# Design review: a helical minibinder against a putative pre-16S rRNA nuclease

The starting design was an 82-residue minibinder that laid two helices against a putative pre-16S rRNA nuclease from a Phycisphaerae bacterium.

Target: MLILAIDLGDKRTGLAVGDSTTGTVMPVEVLEVPRGPALLESLQNAVRDHGPERLVIGLPLNMDGSEGERAGICRAFGEALGSLVELPVCFQDERLSSEEANRRMARSGRTHGAKKKLRDALAACVVLEDYLRG

Starting design: SKKEDIKKLKRLLKLWKKWSKIKFKKLDRAIKKYEKAIDNDDDDDEIEKAEEKIEDILEFLEYNTEQHPEQLEEVFEELKKQ

Predicted structure:
């Protein structure tokens, strides 16, 4: 199953694609578009380009595991997107994705400050990998 | 089984080909926009934005090119164990 993972941010949204059969995950891009109709259009284009069968959206939980205002915003946006593109939407805990993305940047010899877009797409990779682990 | 691992290898190649095709298309469009910005004598901010777009795409291409041989090698090593 081909899956598109989305790590929603206020100004930047990270994308990754993966395959549940092989477990392979790759960073795709970062969309520098605020949440709203323009972001929905950009994501619709990404869905058309990659042809996923499911969407996985990072869910920004509080550290105690509870949902706050940001999680509610992500759920509402994800449901709207899923209806627009007619795909199933799953939500995945993203609490530690930024930490792991930073570690992968460091392992590849890349510093956080100069390469924020790759780091944000790697955070989406971490979300998708966690989803595939189950 | 070897058949299952060969299917996995083919799926990895298909995924990587699709990803690469999309990225090269976006790179081509980004280069054309940069050329147009230079030809139109756009201001420094617009030229810098076009440059950043190209640099971003090249960074993703570089990262995946570093990672891809490892992904293929892992599947191939599993295949050889059959």
């Amino acid at each position: 199953m081909l899956i598109l993972a989305i790590d929603l941010g206020d100004k930047r949204t990270g994308l990754a694609v993966g395959d549940s059969t092989t477990g392979t995950v790759m960073p795709v891009e970062v969309l520098e578009v605020p949440r709203g109709p323009a972001l929905l259009e950009s994501l619709q284009n990404a869905v058309r380009d990659h042809g996923p069968e499911r969407l996985v959206i990072g869910l920004p939980l509080n550290m105690d595991g509870s949902e706050g205002e940001r999680a509610g915003i992500c759920r509402a946006f994800g449901e709207a997107l899923g209806s627009l593109v007619e795909l199933p939407v799953c939500f995945q805990d993203e609490r530690l994705s930024s930490e792991e993305a930073n570690r992968r940047m460091a392992r590849s010899g890349r510093t956080h400050g100069a390469k924020k877009k790759l780091r944000d797409a790697l955070a989406a990779c971490v979300v998708l990998e966690d989803y595939l682990r189950g | 089984s070897k058949k299952e691992d060969i299917k996995k290898l083919k799926r990895l190649l298909k995924l990587w080909k699709k990803w690469s095709k999309i990225k090269f298309k976006k790179l081509d469009r980004a280069i054309k926009k940069y050329e147009k910005a230079i030809d139109n004598d756009d201001d420094d901010d617009e030229i810098e934005k076009a440059e950043e777009k190209i640099e971003d795409i090249l960074e993703f291409l570089e990262y995946n090119t570093e990672q891809h041989p490892e992904q293929l090698e892992e599947v191939f090593e599993e295949l050889k164990k059959q």

All structures and binding outcomes here were computed, and none was tested by experiment.

Binder helix 1 followed the target's strands, with Arg11 paired to target Asp19, Lys26 paired to target Glu29, and Leu15, Trp16 and Trp19 around target Met26. On helix 2, Phe60 sat between a target strand and helix, while Glu59, Glu62 and Glu66 faced target Arg110. Below, residues belong to the binder unless marked as the target's.

## The His50 edge and the strand–helix groove

When I22A+Q71I was introduced, the predicted complex was about as tight as the starting one. Ile22 had rested against target Asp49 and His50, which the shorter alanine hardly reached. Position 71 stayed peripheral, grazing target Met26 instead of Thr24. The packing at this edge appeared dispensable, and the start remained the running best.

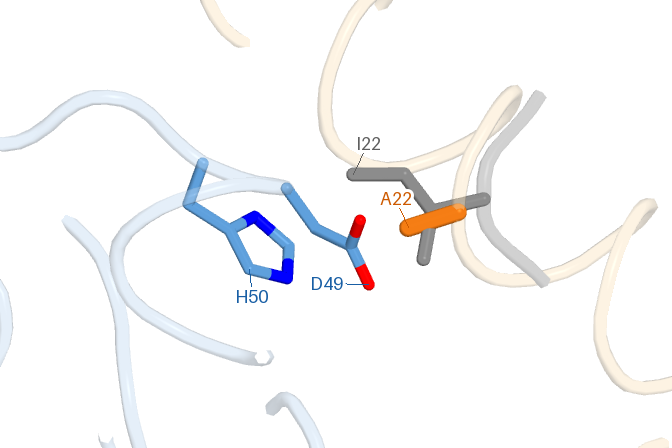
I22A beside target Asp49 and His50, with the old side chain in gray, the new one in orange and target residues in blue. Each close-up shows one of several predicted models, with close polar atoms joined by dashes; the discussion ignores those that don't recur across predictions.

E59Y+Y63W left predicted binding on par with the running best. Tyr59 gave up the glutamate's salt bridges to target Arg110 and Lys115 but lay against target Ala114, Lys115 and Leu118. Trp63 kept the tyrosine's partners and added target Ser108. Extra aromatic packing may have offset the lost charge pairs. Neither change was kept.

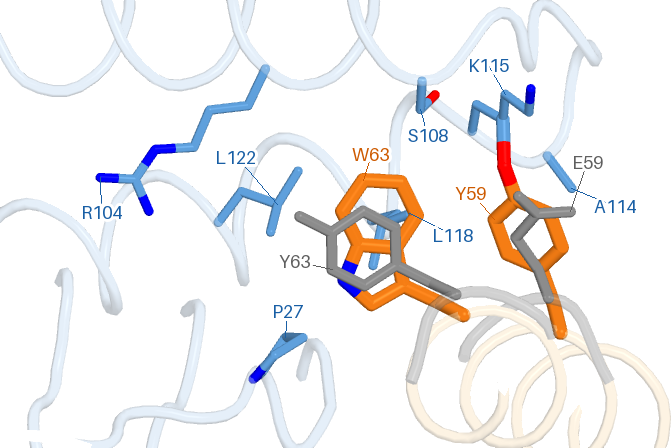
E59Y+Y63W among target Pro27, Ser108, Ala114, Lys115, Leu118 and Leu122.

The F60H+Y63F variant was predicted to bind far less strongly. Phe60 had spanned the groove from target Pro27, Val28 and Glu29 to target Lys117, Leu118 and Ala121. Histidine hydrogen-bonded to the target's Pro27 backbone but packed only against target Val28 and Leu118. Phe63 retained most of the tyrosine's contacts, so a smaller, polar ring at 60 was the likelier cause, though neither change was tested alone.

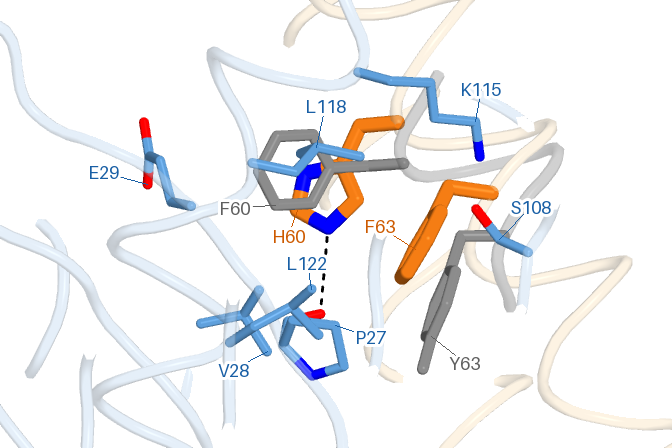
F60H+Y63F with target Pro27, Val28, Glu29, Lys115, Leu118 and Leu122.

## The strand face and the Arg110 patch

The R11Y+I22P variant showed much poorer binding in the model. Tyr11 replaced the salt bridge to target Asp19 with a hydrogen bond and lost touch with target Thr21. Pro22 still met target Asp49 and His50, but proline lacks the backbone NH that a helix relies on. Helix strain, the missing charge pair or both could have been responsible.

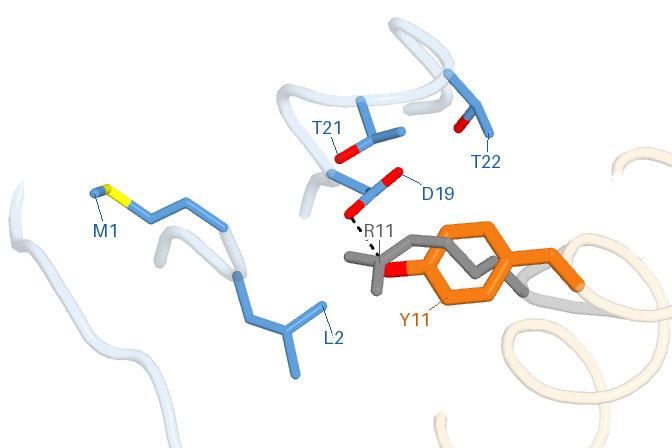
R11Y near target Asp19, Thr21 and Thr22.

Our model suggested that Y63L+E66Q made little difference to recognition of the target. Leu63 held on to target Pro27 but no longer reached target Arg110, Leu118 or Leu122, and neutral Gln66 lost the salt bridge to that arginine. Apparently neither the ring at 63 nor this charge pair was essential. The start stayed in place.

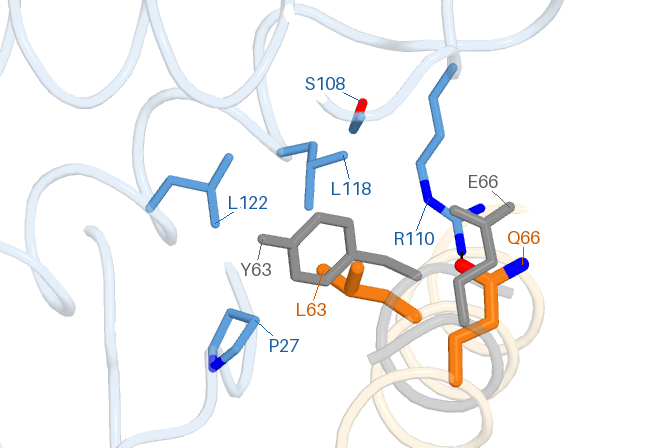
Y63L+E66Q with target Pro27, Arg110, Leu118 and Leu122.

With W19I+N64V, the modelled complex was weaker. Trp19 had covered target Met26 and hydrogen-bonded to the backbone of target Pro27. Isoleucine touched target Met26 and Val28 but had no side-chain donor for that bond. Val64 came closer to target Pro27 than the asparagine had. Losing the indole was a plausible cost, although its hydrogen bond had also vanished in variants that held level.

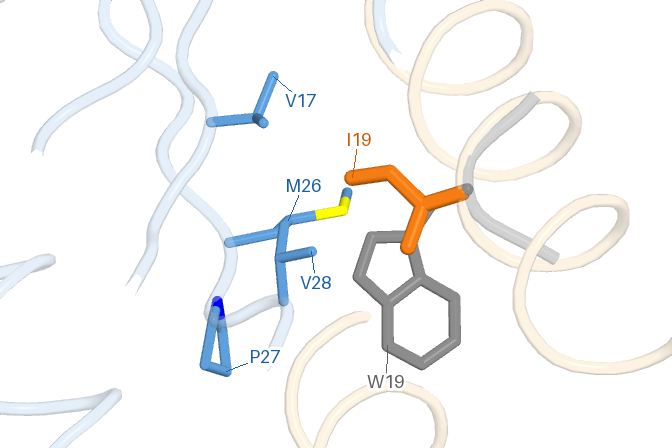
W19I beside target Val17, Met26, Pro27 and Val28.

E62W+Q71W gave a binder predicted to be looser than the running best. Trp62 forfeited the salt bridge to target Arg110 and made little contact in return. Trp71, replacing a glutamine that had only skimmed target Thr24, settled against target Thr22 and hydrogen-bonded to its backbone. The lost charge pair may have outweighed that gain.

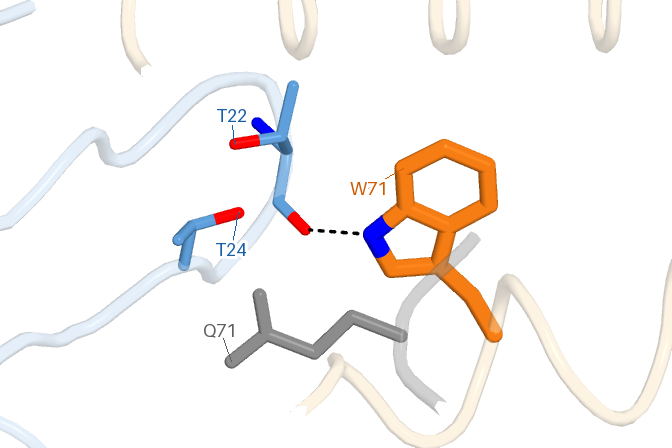
Q71W near target Thr22 and Thr24, with the old binder laid onto the new pose.

## The groove and its charged rim

The W16Y+F60Y variant was expected to bind about as strongly as the start, and was not kept. Position 16 exchanged packing against target Met26 for a hydrogen bond to target Thr24. Tyr60 preserved nearly all the phenylalanine's contacts and bonded to the backbone of target Lys117, suggesting that the groove could accept a hydroxyl while the ring still filled it.

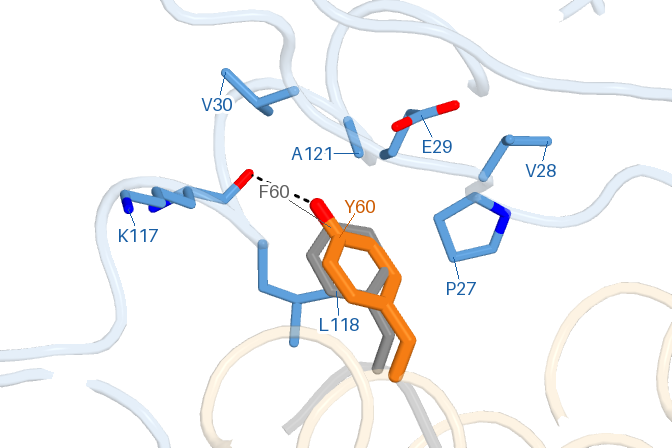
F60Y among target Pro27, Val28, Glu29, Lys117, Leu118 and Ala121.

The D43S+D56T variant showed better predicted binding and became the running best. Asp56 had formed a salt bridge with target Lys117 but also sat near the like charge of target Glu32. Neutral threonine stayed against the lysine, and relief of the repulsion may have been worth more than the bridge. Loop position 43 had no lasting target contact before or after, though an indirect contribution remained possible. Both changes were carried forward.

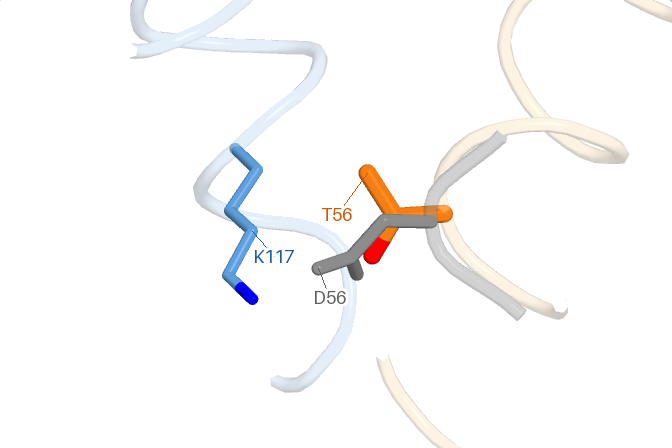
D56T next to target Lys117.

Our model suggested that E59Y+E66F greatly hindered recognition relative to the new running best. Tyr59 gained contact with target Met105 and Ala114 and a hydrogen bond to target Ser108, but lost the salt bridges to target Arg110 and Lys115. Phe66 lost its own bridge to that arginine and found no steady partner. Each glutamate had been replaced without evident harm in earlier pairs, so removing both may have left this basic patch short of countercharge.

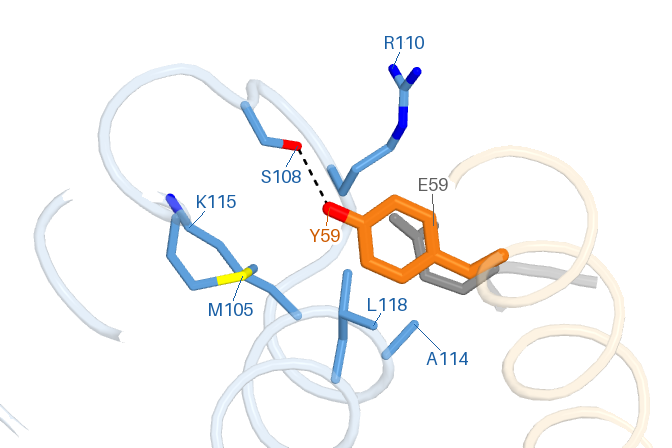
E59Y with target Met105, Ser108, Arg110, Ala114, Lys115 and Leu118.

## Helix 1 along the target strands

When K23R+K26L was introduced, the computed complex was far weaker. Lys23 had hydrogen-bonded to the backbone of target Val28, whereas arginine merely brushed target Met26. Leu26 lay against target Glu29 but could not replace the lysine's salt bridge. Both polar links to this strand disappeared together, and either loss could have mattered.

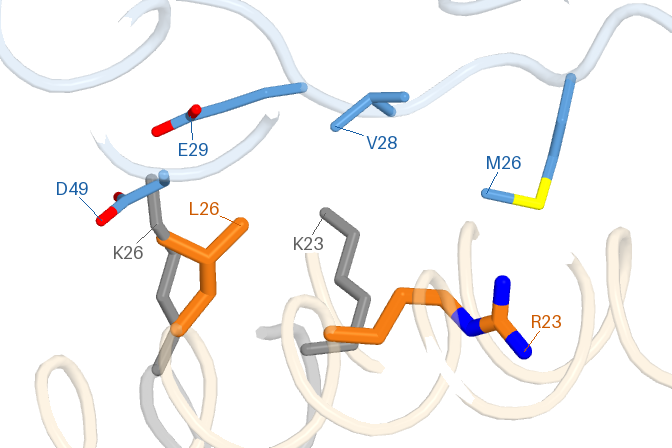
K23R+K26L near target Met26, Val28, Glu29 and Asp49.

L15M+E52I left the binder much looser than the running best in the prediction. Met15 kept the leucine's contacts with target Thr24 and Met26 and extended to target Val17 and Gly18. Position 52 scarcely met target Lys117 as either residue, and Gln71 slipped off target Thr24. These contacts did not explain so large a drop.

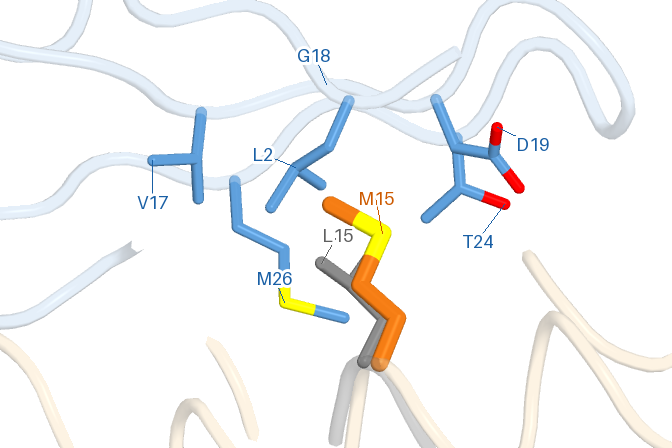
L15M among target Val17, Gly18, Thr24 and Met26.

## Helix 2 around target Pro27

The F60Y+Y63D variant was predicted to bind far less strongly. Tyr60 sat in the groove as it had before, again bonding to the target's Lys117 backbone. Asp63 gained a salt bridge to target Arg110 but abandoned target Pro27, Leu118 and Leu122. Since Tyr60 and Leu63 had each been tolerated in other pairs, the likeliest problem was a short, charged side chain beside that hydrophobic surface.

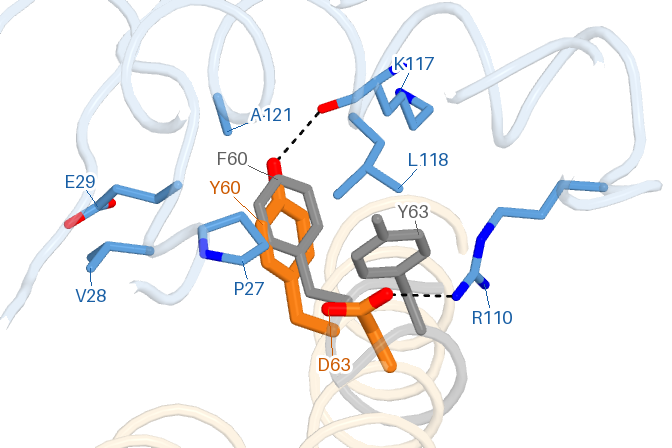
F60Y+Y63D with target Pro27, Val28, Arg110, Lys117, Leu118 and Ala121.

The F60I+H68F variant showed better binding in the model and became the running best. Ile60 retained target Pro27, Val28, Glu29 and Ala121 while letting go of target Lys117 and Leu118. His68 had made no stable contact, but phenylalanine reached target Thr24 and Met26. Extending the nonpolar interface while keeping the groove hydrophobic could explain the gain, though the two changes were never separated. Both were carried forward alongside D43S+D56T.

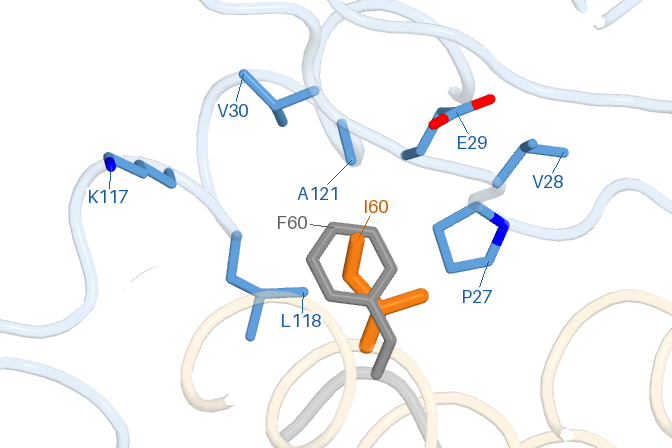
F60I among target Pro27, Val28, Glu29, Lys117, Leu118 and Ala121.

## Target Glu29 and the flanking contacts

Our model suggested that L12E+K26I severely hindered recognition. Leu12 had touched target Thr22 and Thr24, and glutamate kept only the former. Ile26 remained against target Glu29 without the salt bridge, and Lys18 lost its hold on target His50. As with Leu26, a hydrocarbon side chain seemed a poor partner for the target's carboxylate, although Glu12 may have added to the cost.

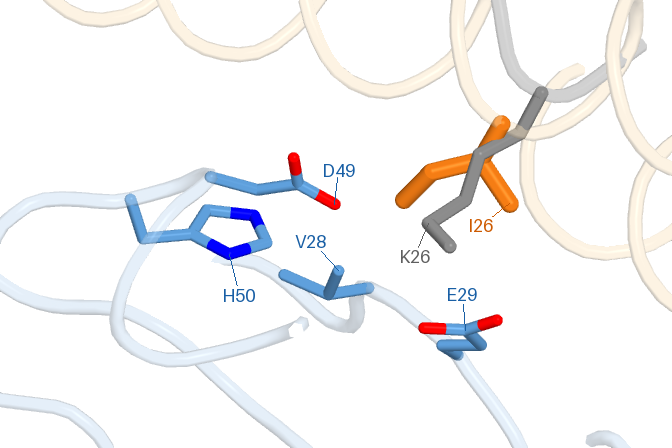
K26I beside target Val28, Glu29, Asp49 and His50.

With K26I+D41G, the predicted complex was weaker than the running best. Ile26 again touched target Glu29 with no charge to offer, while loop position 41 had no steady target contact as aspartate or glycine. This strengthened the case for the Lys26 salt bridge, though glycine could also have loosened the binder's loop.

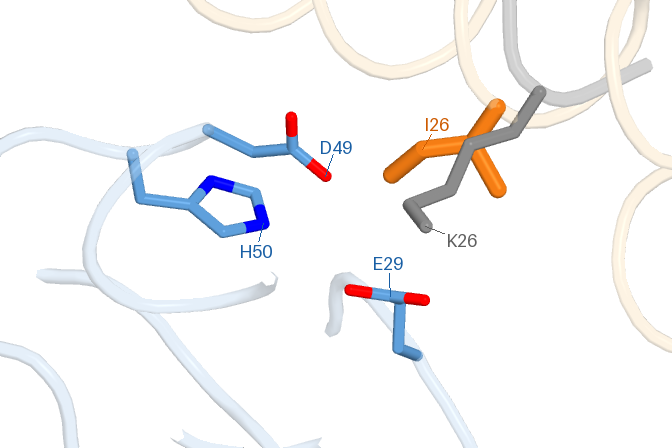
K26I with target Glu29, Asp49 and His50.

I22A+E59N gave a binder expected to be looser than the running best. Ala22 kept contact with target His50 but not Asp49. Asn59 still lay against target Lys115 without the salt bridge, and new charge pairs elsewhere, from Lys25 to target Asp49 and Lys53 to target Glu29, did not make up the difference. Because I22A had been tolerated in an earlier pair, the lost charge at 59 was the stronger suspect.

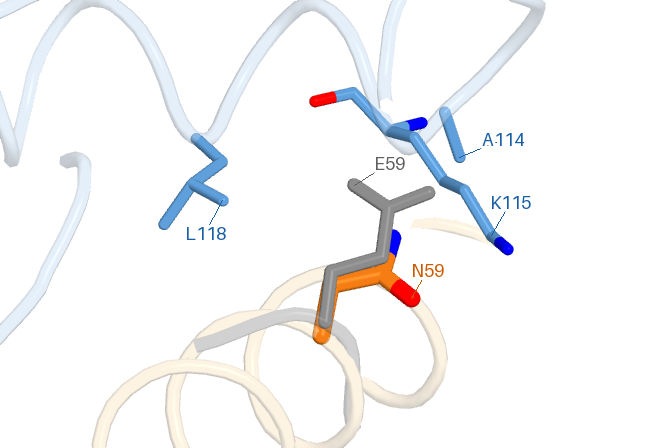
E59N near target Ala114, Lys115 and Leu118.

The L12E+K23I variant was predicted to bind about as strongly as the running best, and was not kept. Glu12 again lost target Thr24 and retained target Thr22. Ile23 traded the hydrogen bond to the target's Val28 backbone for packing against that residue. Tolerance at both positions pointed to the loss of Lys26 as the shared liability in K23R+K26L and L12E+K26I.

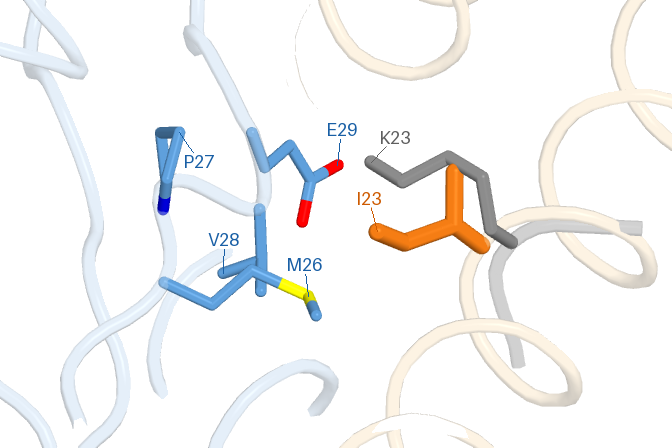
K23I beside target Met26, Pro27, Val28 and Glu29.

## The whole interface

The best design overall was D43S+D56T+F60I+H68F. It was predicted to bind far better than the start, and its interface was modelled with confidence.

Final design: SKKEDIKKLKRLLKLWKKWSKIKFKKLDRAIKKYEKAIDNDDSDDEIEKAEEKIETILEILEYNTEQFPEQLEEVFEELKKQ

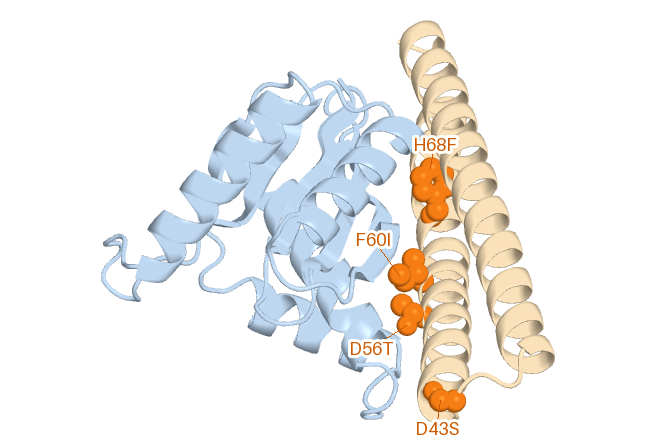
The final complex, with the target in pale blue, the binder in pale orange and side chains that differ from the start as orange spheres.

The predictions favored a hydrophobic center flanked by matched charges, although every variant paired two changes, so single-position preferences remained inferences. Position 60 suited a side chain with ample nonpolar surface between target Pro27 and Ala121: isoleucine in the best design, with phenylalanine or tyrosine also workable. Trp19 and Phe68 covered target Met26, and position 63 accepted tyrosine, tryptophan or leucine.

Around that center, the predictions favored lysine at 26 opposite target Glu29, since every variant replacing it fared worse, and more tentatively arginine at 11 opposite target Asp19. They also favored glutamates at 59, 62 and 66 facing target Lys115 and Arg110, and neutral threonine at 56 near target Glu32. Positions 12, 22 and 23 had some latitude. The changes to avoid were histidine at 60, aspartate at 63, proline within helix 1, a hydrophobic residue at 26, and removing Glu59 and Glu66 together.